Mutations in a minibinder against a Streptomycetaceae anti-sigma factor antagonist

The target is an anti-sigma factor antagonist from Streptomycetaceae, possibly one domain of it: MRQAPGAVVLALDGELDHDTAGPLRAALDEEISAGSGRLVVDCSSLRFCDSTGLNVLLRARLAALDAGGSLELAGLRPPVVRMFEITGAHAVFRVHSDLDEALAQPPHER

The starting design is a 76-residue minibinder: SNFVRFLEEGGRDYLDRALEAEGVPEEERERYRRVFREILEEGREEFERFASDLESEEAREDIKELLVFRVFRIVQ

In silico complex, binder last:
């Protein structure tokens, strides 16, 4: 987990699925509870995401918004980006092409 | 698979409720239903791989909601 001016960054690596989602859920929950504000999930090393993984991200987004913050994604890659596109999740999240782009922009529609 | 069939049946029901709630005229509703079916067919292979037999009902419901929102975005 990294911090940058105006954002807390959580980097994913490998797979986000029903077997591996717990640590991410716990980390997101902790940051939201701490009032971290803007959260950016770096997906550039994420190679797989199932429906459980997407559920974790969707619920964390709602919780961050309820707490007055935001949750944004960066660096989605194939095949994960395709899964986000076919479900429509890509339109629900604020998605940046990479982490550097995310950190250069304030939270708002891309 | 059971997940894709869940989306076809449960998603259709959710779509019908959303169409009613949004006041979409009856004569326009089949257009939304057609787009829904097209989305599922286009992504059928990906949905099969995306699904997990162990996923929670909450995850399943979230996917239904996303798909319906996508239908509205396409039609509107």
């Amino acid at each position: 987990m990294r911090q940058a001016p105006g954002a807390v960054v959580l980097a994913l690596d490998g797979e986000l699925d029903h077997d591996t989602a717990g640590p991410l859920r716990a980390a997101l929950d902790e940051e939201i509870s701490a009032g971290s504000g803007r959260l950016v999930v770096d997906c550039s090393s994420l190679r797989f995401c199932d429906s459980t993984g997407l559920n974790v991200l969707l619920r964390a987004r709602l919780a961050a918004l309820d707490a007055g913050g935001s949750l944004e994604l960066a660096g989605l890659r194939p095949p994960v980006v395709r899964m986000f596109e076919i479900t429509g999740a890509h339109a629900v999240f604020r998605v940046h092409s990479d982490l550097d782009e995310a950190l250069a922009q304030p939270p708002h529609e891309r | 698979s059971n997940f894709v069939r869940f989306l076809e049946e449960g998603g259709r029901d959710y779509l019908d409720r959303a169409l009613e709630a949004e006041g979409v005229p009856e004569e326009e509703r089949e257009r939304y239903r057609r787009v829904f079916r097209e989305i599922l067919e286009e992504g059928r292979e990906e949905f099969e791989r995306f699904a997990s037999d162990l996923e929670s009902e909450e995850a399943r419901e979230d996917i239904k909601e996303l798909l319906v929102f996508r239908v509205f975005r396409i039609v509107q």

All structures and binding effects here are computed rather than measured, and could be mistaken.

The first mutant, R70E, reverses a charge on binder helix 3, where R70 hydrogen-bonds to the backbone of target I86 and rests against I86 and G88. Judged against the parent sequence, its predicted hold on the target is far looser. No reliable bound arrangement emerges. A likely reason is that arginine can donate a hydrogen bond to a backbone carbonyl, while the shorter, negative glutamate cannot.

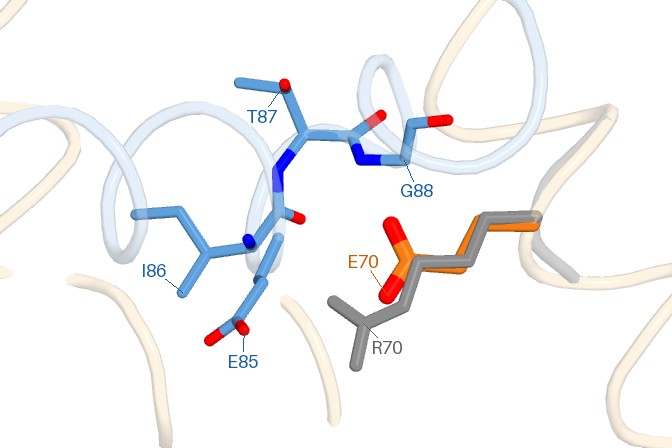
R70E overlaid on the parent's pose near target E85, I86, T87 and G88, with the old side chain gray, the new one orange and target residues blue. Here and below, any dashes link polar atoms that lie close in one sampled model; some don't hold up in repeat predictions, and the text doesn't count them.

I39R/L54H changes binder I39, which grazes target I86 from helix 2, and binder L54, a loop residue lying against target H18. Think of the pair as an upgrade to predicted binding. H54 keeps the contact with H18, R39 has no steady partner on the target, and binder L67 leaves target T87. Polar side chains may suit these peripheral positions better than aliphatic ones, but neither mutation can be credited alone. Both are carried forward in the parent sequence.

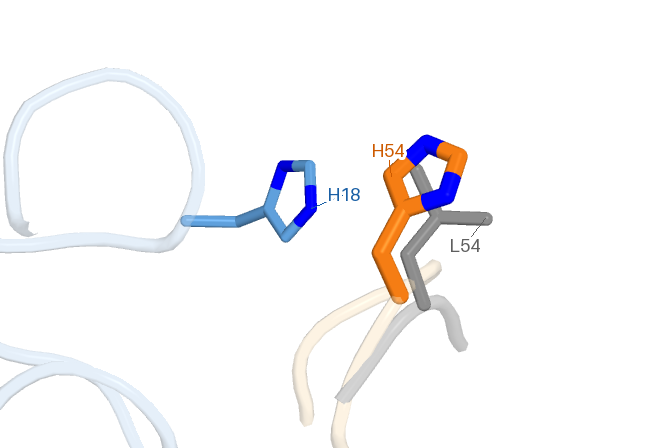
L54H beside target H18.

L66G removes a helix 3 side chain that sits among target L58, T87, A89 and V92. If this mutation is made, binding is expected to be much poorer. The binder no longer docks convincingly. Glycine probably leaves this largely nonpolar patch uncovered, and its flexibility may also weaken the helix.

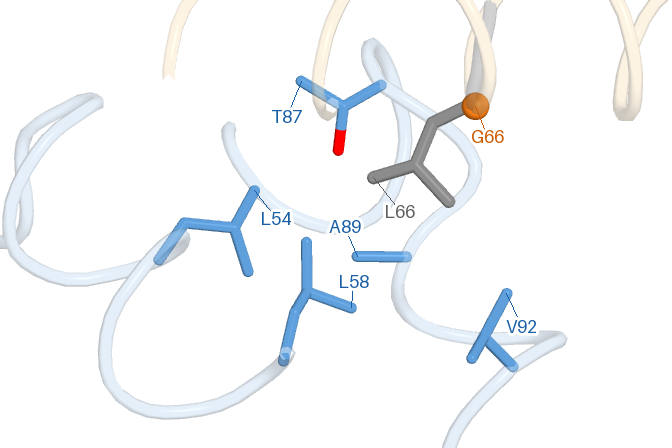
L66G overlaid on the parent's pose, with target L54, L58, T87, A89 and V92.

A51T/R73F alters binder A51, a loop residue that brushes target S51, and binder R73, which leans on target A91 from helix 3. Introduced into this binder, the pair is a large setback for predicted binding. Neither new residue makes a steady target contact. Binder F50 trades target C49 and D50 for F48, and binder E46 loses target M83. The disturbance appears to spread to helix 2, though either mutation could be responsible.

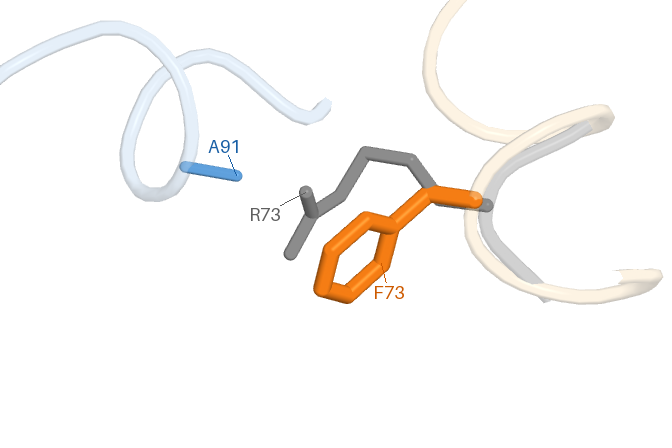
R73F beside target A91.

D62E lengthens an acidic side chain on helix 3. Binder D62 hydrogen-bonds to target N55, touches L58 and forms a salt bridge with R59. Should the binder carry D62E, its affinity is predicted to fall. E62 keeps only the bond to N55, while binder E58 loses its own bond to N55, and binder L66 and R73 lose target T87 and A91, respectively. Since the charge is unchanged, the extra methylene probably moves the carboxylate out of position.

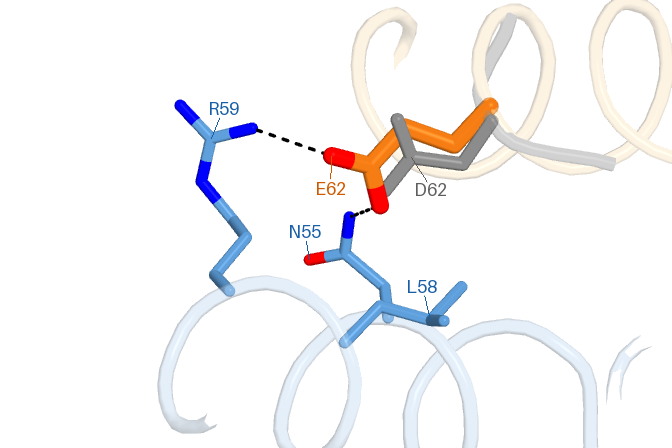
D62E with target N55, L58 and R59.

A59P places proline in helix 3, where binder A59 lies against target N55. Between A59P and the parent sequence, the predicted binding advantage goes to the parent by a wide margin. The mutant has no well-defined position on the target. Proline lacks the amide hydrogen used in helical hydrogen bonding, so it may distort the stretch carrying binder E58 and D62.

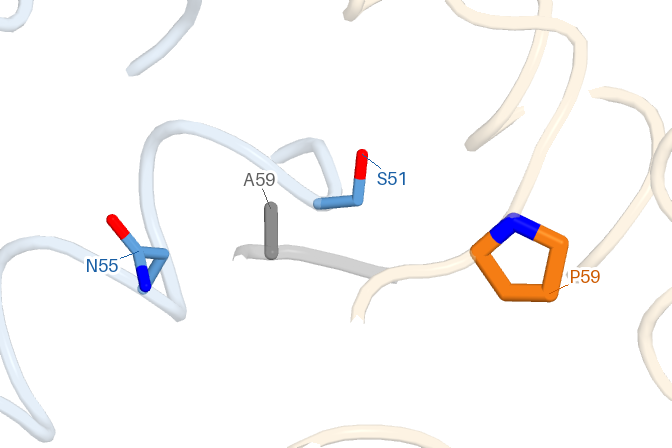
A59P overlaid on the parent's pose, with target S51 and N55.

G43A adds a methyl group to helix 2, where binder G43 only skims target R82 and I86. Compared with the parent sequence, the mutant has a much looser computed grip on the target. No dependable complex is found. Glycine may allow a close approach, to the target or within the binder, that even alanine obstructs, but its faint contacts do not establish this.

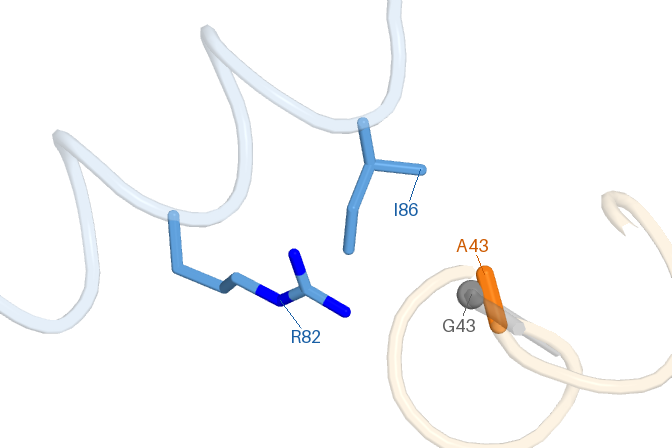
G43A with target R82 and I86.

L66P replaces the helix 3 leucine that contacts target L58, T87, A89 and V92. This amounts to a severe downgrade in predicted binding, and the binder's placement becomes uncertain. As with glycine, the likely cost is twofold: the nonpolar patch loses its partner, and the helix gains a residue poorly suited to it.

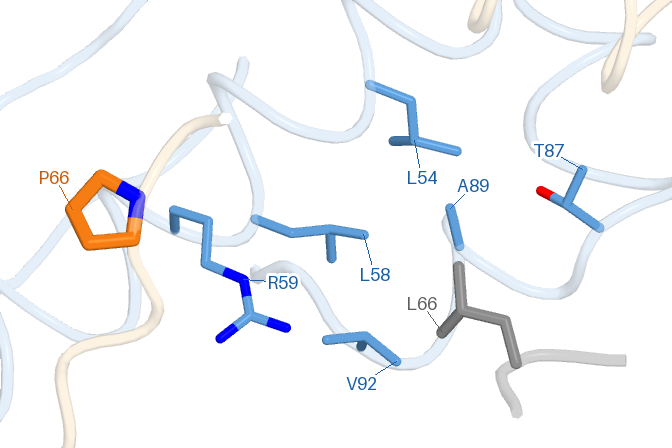
L66P overlaid on the parent's pose, with target L54, L58, R59, T87, A89 and V92.

D62Q puts a neutral amide in place of the helix 3 aspartate that engages target N55, L58 and R59. With this mutation, modelled binding is poorer. Q62 keeps the N55 hydrogen bond and the L58 contact but has no salt bridge. Binder E58 again loses its bond to N55, binder E46 loses target M83, and binder L67 replaces L66 against target T87. Taken with D62E, this suggests that the site needs a negative charge at aspartate's shorter reach.

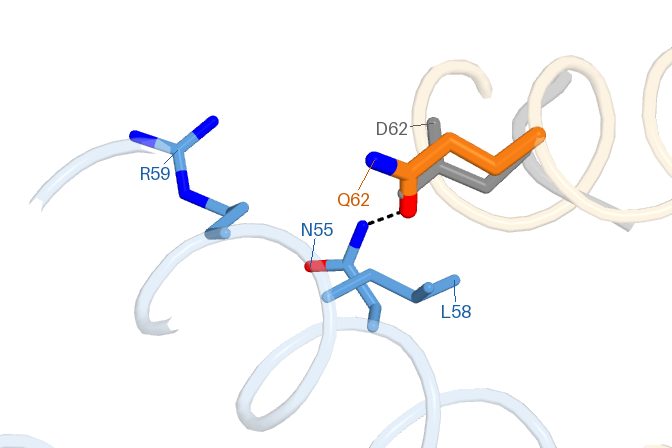
D62Q with target N55, L58 and R59.

A59K brings a long, positive side chain to the helix 3 position where alanine meets target N55. In this binder, it is predicted to be a major setback for binding. No credible binding mode remains. Lysine is probably too large for the space, and its charge may also disturb the nearby salt bridges to target R59.

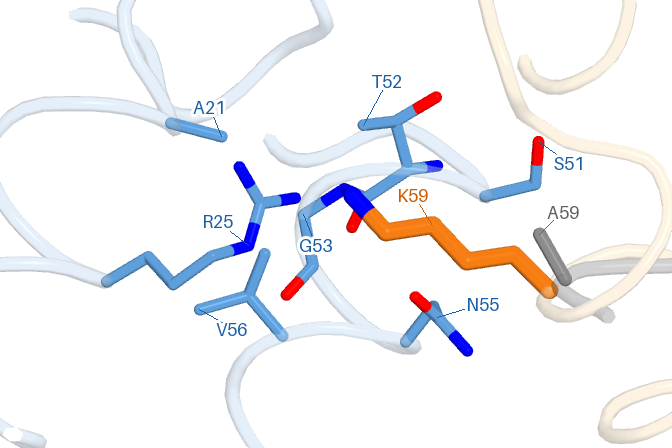
A59K overlaid on the parent's pose, with target residues including S51, T52, N55 and V56.

E42Y swaps an acid for an aromatic ring on helix 2, where binder E42 makes only glancing contact with target R82. Should the binder carry it, affinity is expected to drop. Y42 is just as marginal against R82, while binder R70 loses both its hydrogen bond and its packing with target I86, and binder R73 loses target A91. Weaker attraction to R82 may contribute, but the local contacts do not explain the losses on helix 3.

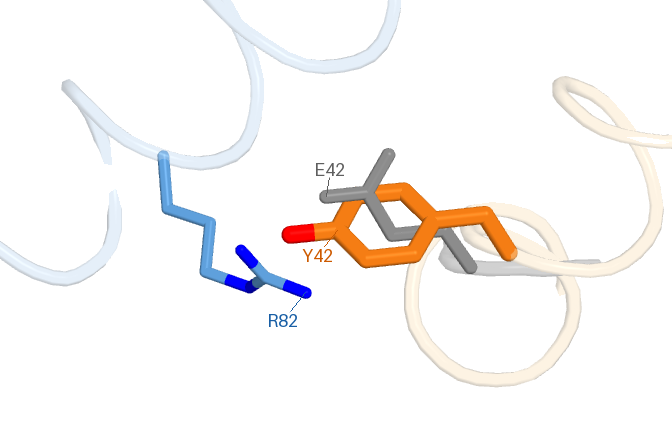
E42Y beside target R82.

R73M removes the charge from the helix 3 residue that rests on target A91. In predicted binding, the parent sequence has a large advantage over this mutant, which finds no convincing seat on the target. Methionine could supply nonpolar contact, so arginine's charged, hydrogen-bonding tip probably matters. That reading also fits A51T/R73F.

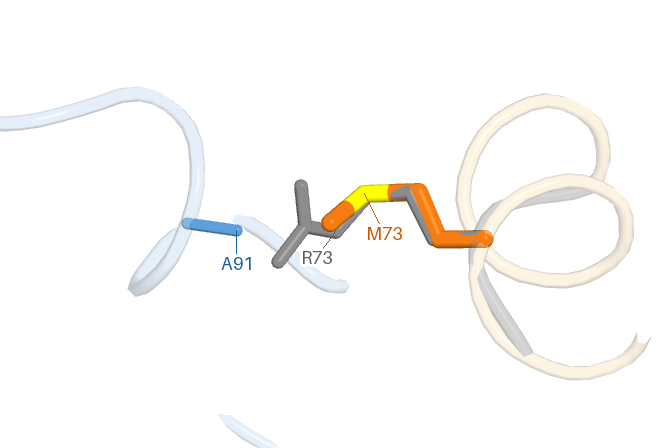
R73M overlaid on the parent's pose, beside target A91.

E46Q/L66I makes two conservative changes. Binder E46, on helix 2, contacts target R82, M83 and I86 and forms a salt bridge with R82, while binder L66, on helix 3, covers target L58, T87, A89 and V92. Judged against the parent sequence, the modelled hold is far weaker, and no trustworthy pose results. Glutamine cannot form the salt bridge, and beta-branched isoleucine may fit the patch less well, but the two effects cannot be separated.

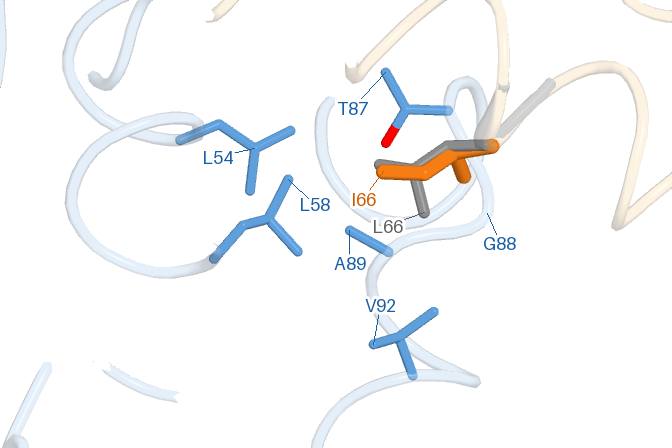
L66I overlaid on the parent's pose, with target L54, L58, T87, G88, A89 and V92.

H54Y/E55F changes neighbors in the binder loop, where H54 touches target H18 and E55 hydrogen-bonds to target S51. Think of this pair as a steep downgrade to computed binding. The binder cannot be placed with confidence. Phenylalanine's side chain cannot keep the hydrogen bond, and two large rings may crowd the loop, although either mutation might account for most of the loss.

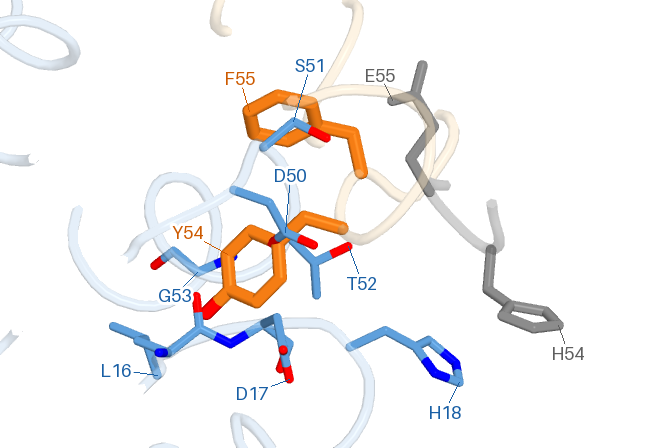
H54Y/E55F overlaid on the parent's pose, with target residues including H18, D50, S51 and T52.

F50M puts a flexible, sulfur-containing side chain at the end of helix 2. Binder F50 contacts target C49, D50, S51, L54, M83 and T87, and shares a backbone hydrogen bond with S51. If F50M is made, binding is predicted to be better. M50 keeps that bond and packs against a smaller set of target residues, D50, M83 and T87, while binder F3 and A59 both gain contact with target S51. The slimmer side chain may let the surrounding binder settle closer. F50M joins I39R/L54H in the parent sequence.

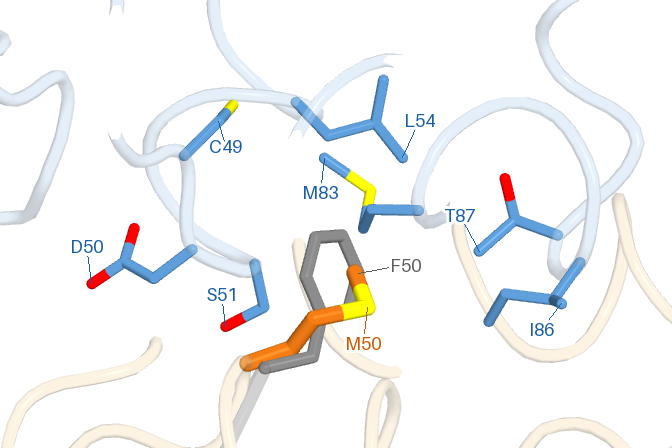
F50M with target C49, D50, S51, L54, M83, I86 and T87.

F36Y/A59I changes binder F36, a helix 2 residue with no steady target contact, and binder A59 on helix 3, which now touches target S51 and N55. Introduced together, they are a large setback for predicted binding. Y36 still has no steady partner, and I59 adds target T52. Binder M50 and L67 gain target S51 and T87, respectively, but binder F3 loses S51, E58 its bond to target N55, and D62 its contact with target L58. Isoleucine may wedge these neighbors away, though an effect of F36Y on the fold cannot be excluded.

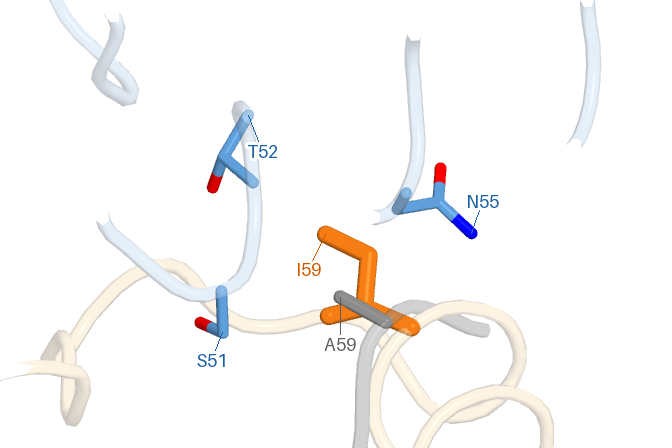
A59I with target S51, T52 and N55.

F47L/A59I pairs the same replacement beside target S51 and N55 with a smaller side chain at binder F47, which lies on target I86 from helix 2. Should the binder carry both, its computed affinity falls sharply, and no reliable complex forms in the prediction. A59I is common to both double mutants, which points to crowding at position 59, but it is never tested alone and the loss of the F47 ring may also matter.

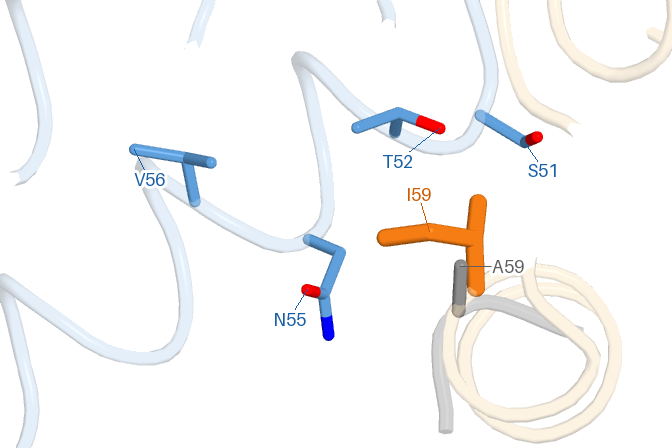
A59I overlaid on the parent's pose, with target S51, T52, N55 and V56.

L66N sets a polar amide where the helix 3 leucine meets target L58, T87, A89 and V92. Between this mutant and the parent sequence, predicted binding strongly favors the parent. The binder adopts a different pose, in which N66 makes a backbone-to-backbone hydrogen bond with target E15. Asparagine probably cannot anchor the nonpolar patch, in keeping with the glycine and proline results.

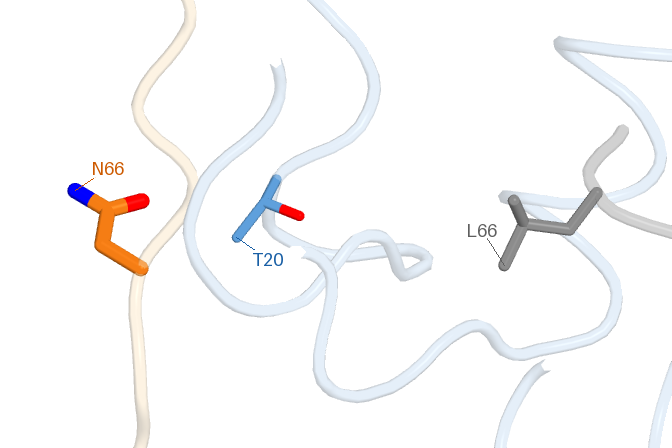
L66N near target T20, with the parent binder overlaid on the new pose.

The best design overall is I39R/F50M/L54H, predicted to bind far better than the starting design and with a confidently modelled interface: SNFVRFLEEGGRDYLDRALEAEGVPEEERERYRRVFRERLEEGREEFERMASDHESEEAREDIKELLVFRVFRIVQ

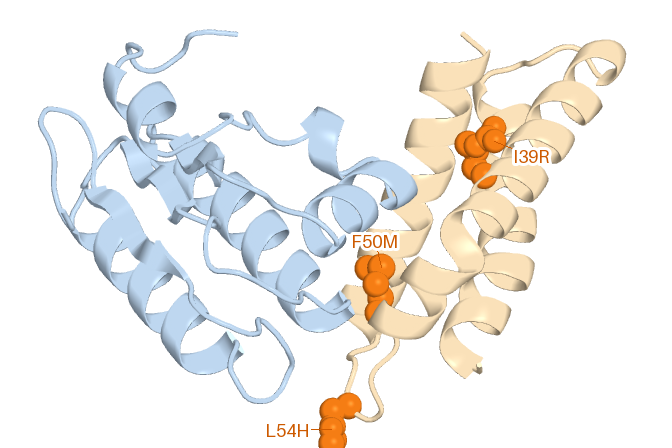
The whole final complex, with the target pale blue, the binder pale orange and the side chains that differ from the start as orange spheres.

The predictions favor a binder that covers the target's nonpolar surface with well-fitted side chains. Leucine is preferred at binder position 66, against target L58, T87, A89 and V92. At position 50, methionine does better than phenylalanine against target M83 and T87, despite touching less of the target, and preserves the backbone bond to S51. Binder E46 and F47 both lie on target I86, though neither is tested alone and the E46 salt bridge is absent from the final model. Binder R39 and H54 are supported only as a pair, with H54 facing target H18.

Around that core, the predictions favor precise polar contacts. Binder position 62 calls for aspartate, which joins binder E58 in engaging target N55 and R59, while binder E55 hydrogen-bonds to target S51. Arginine is preferred at binder positions 70 and 73, which in the final model bond to the target backbone at I86 and G88, respectively.

The predictions also favor keeping binder G43 and A59 small, and glutamate over tyrosine at position 42. The changes they argue against are proline at 59 or 66, glycine or a polar residue at 66, a longer side chain at 62, and the loss of either arginine at 70 or 73.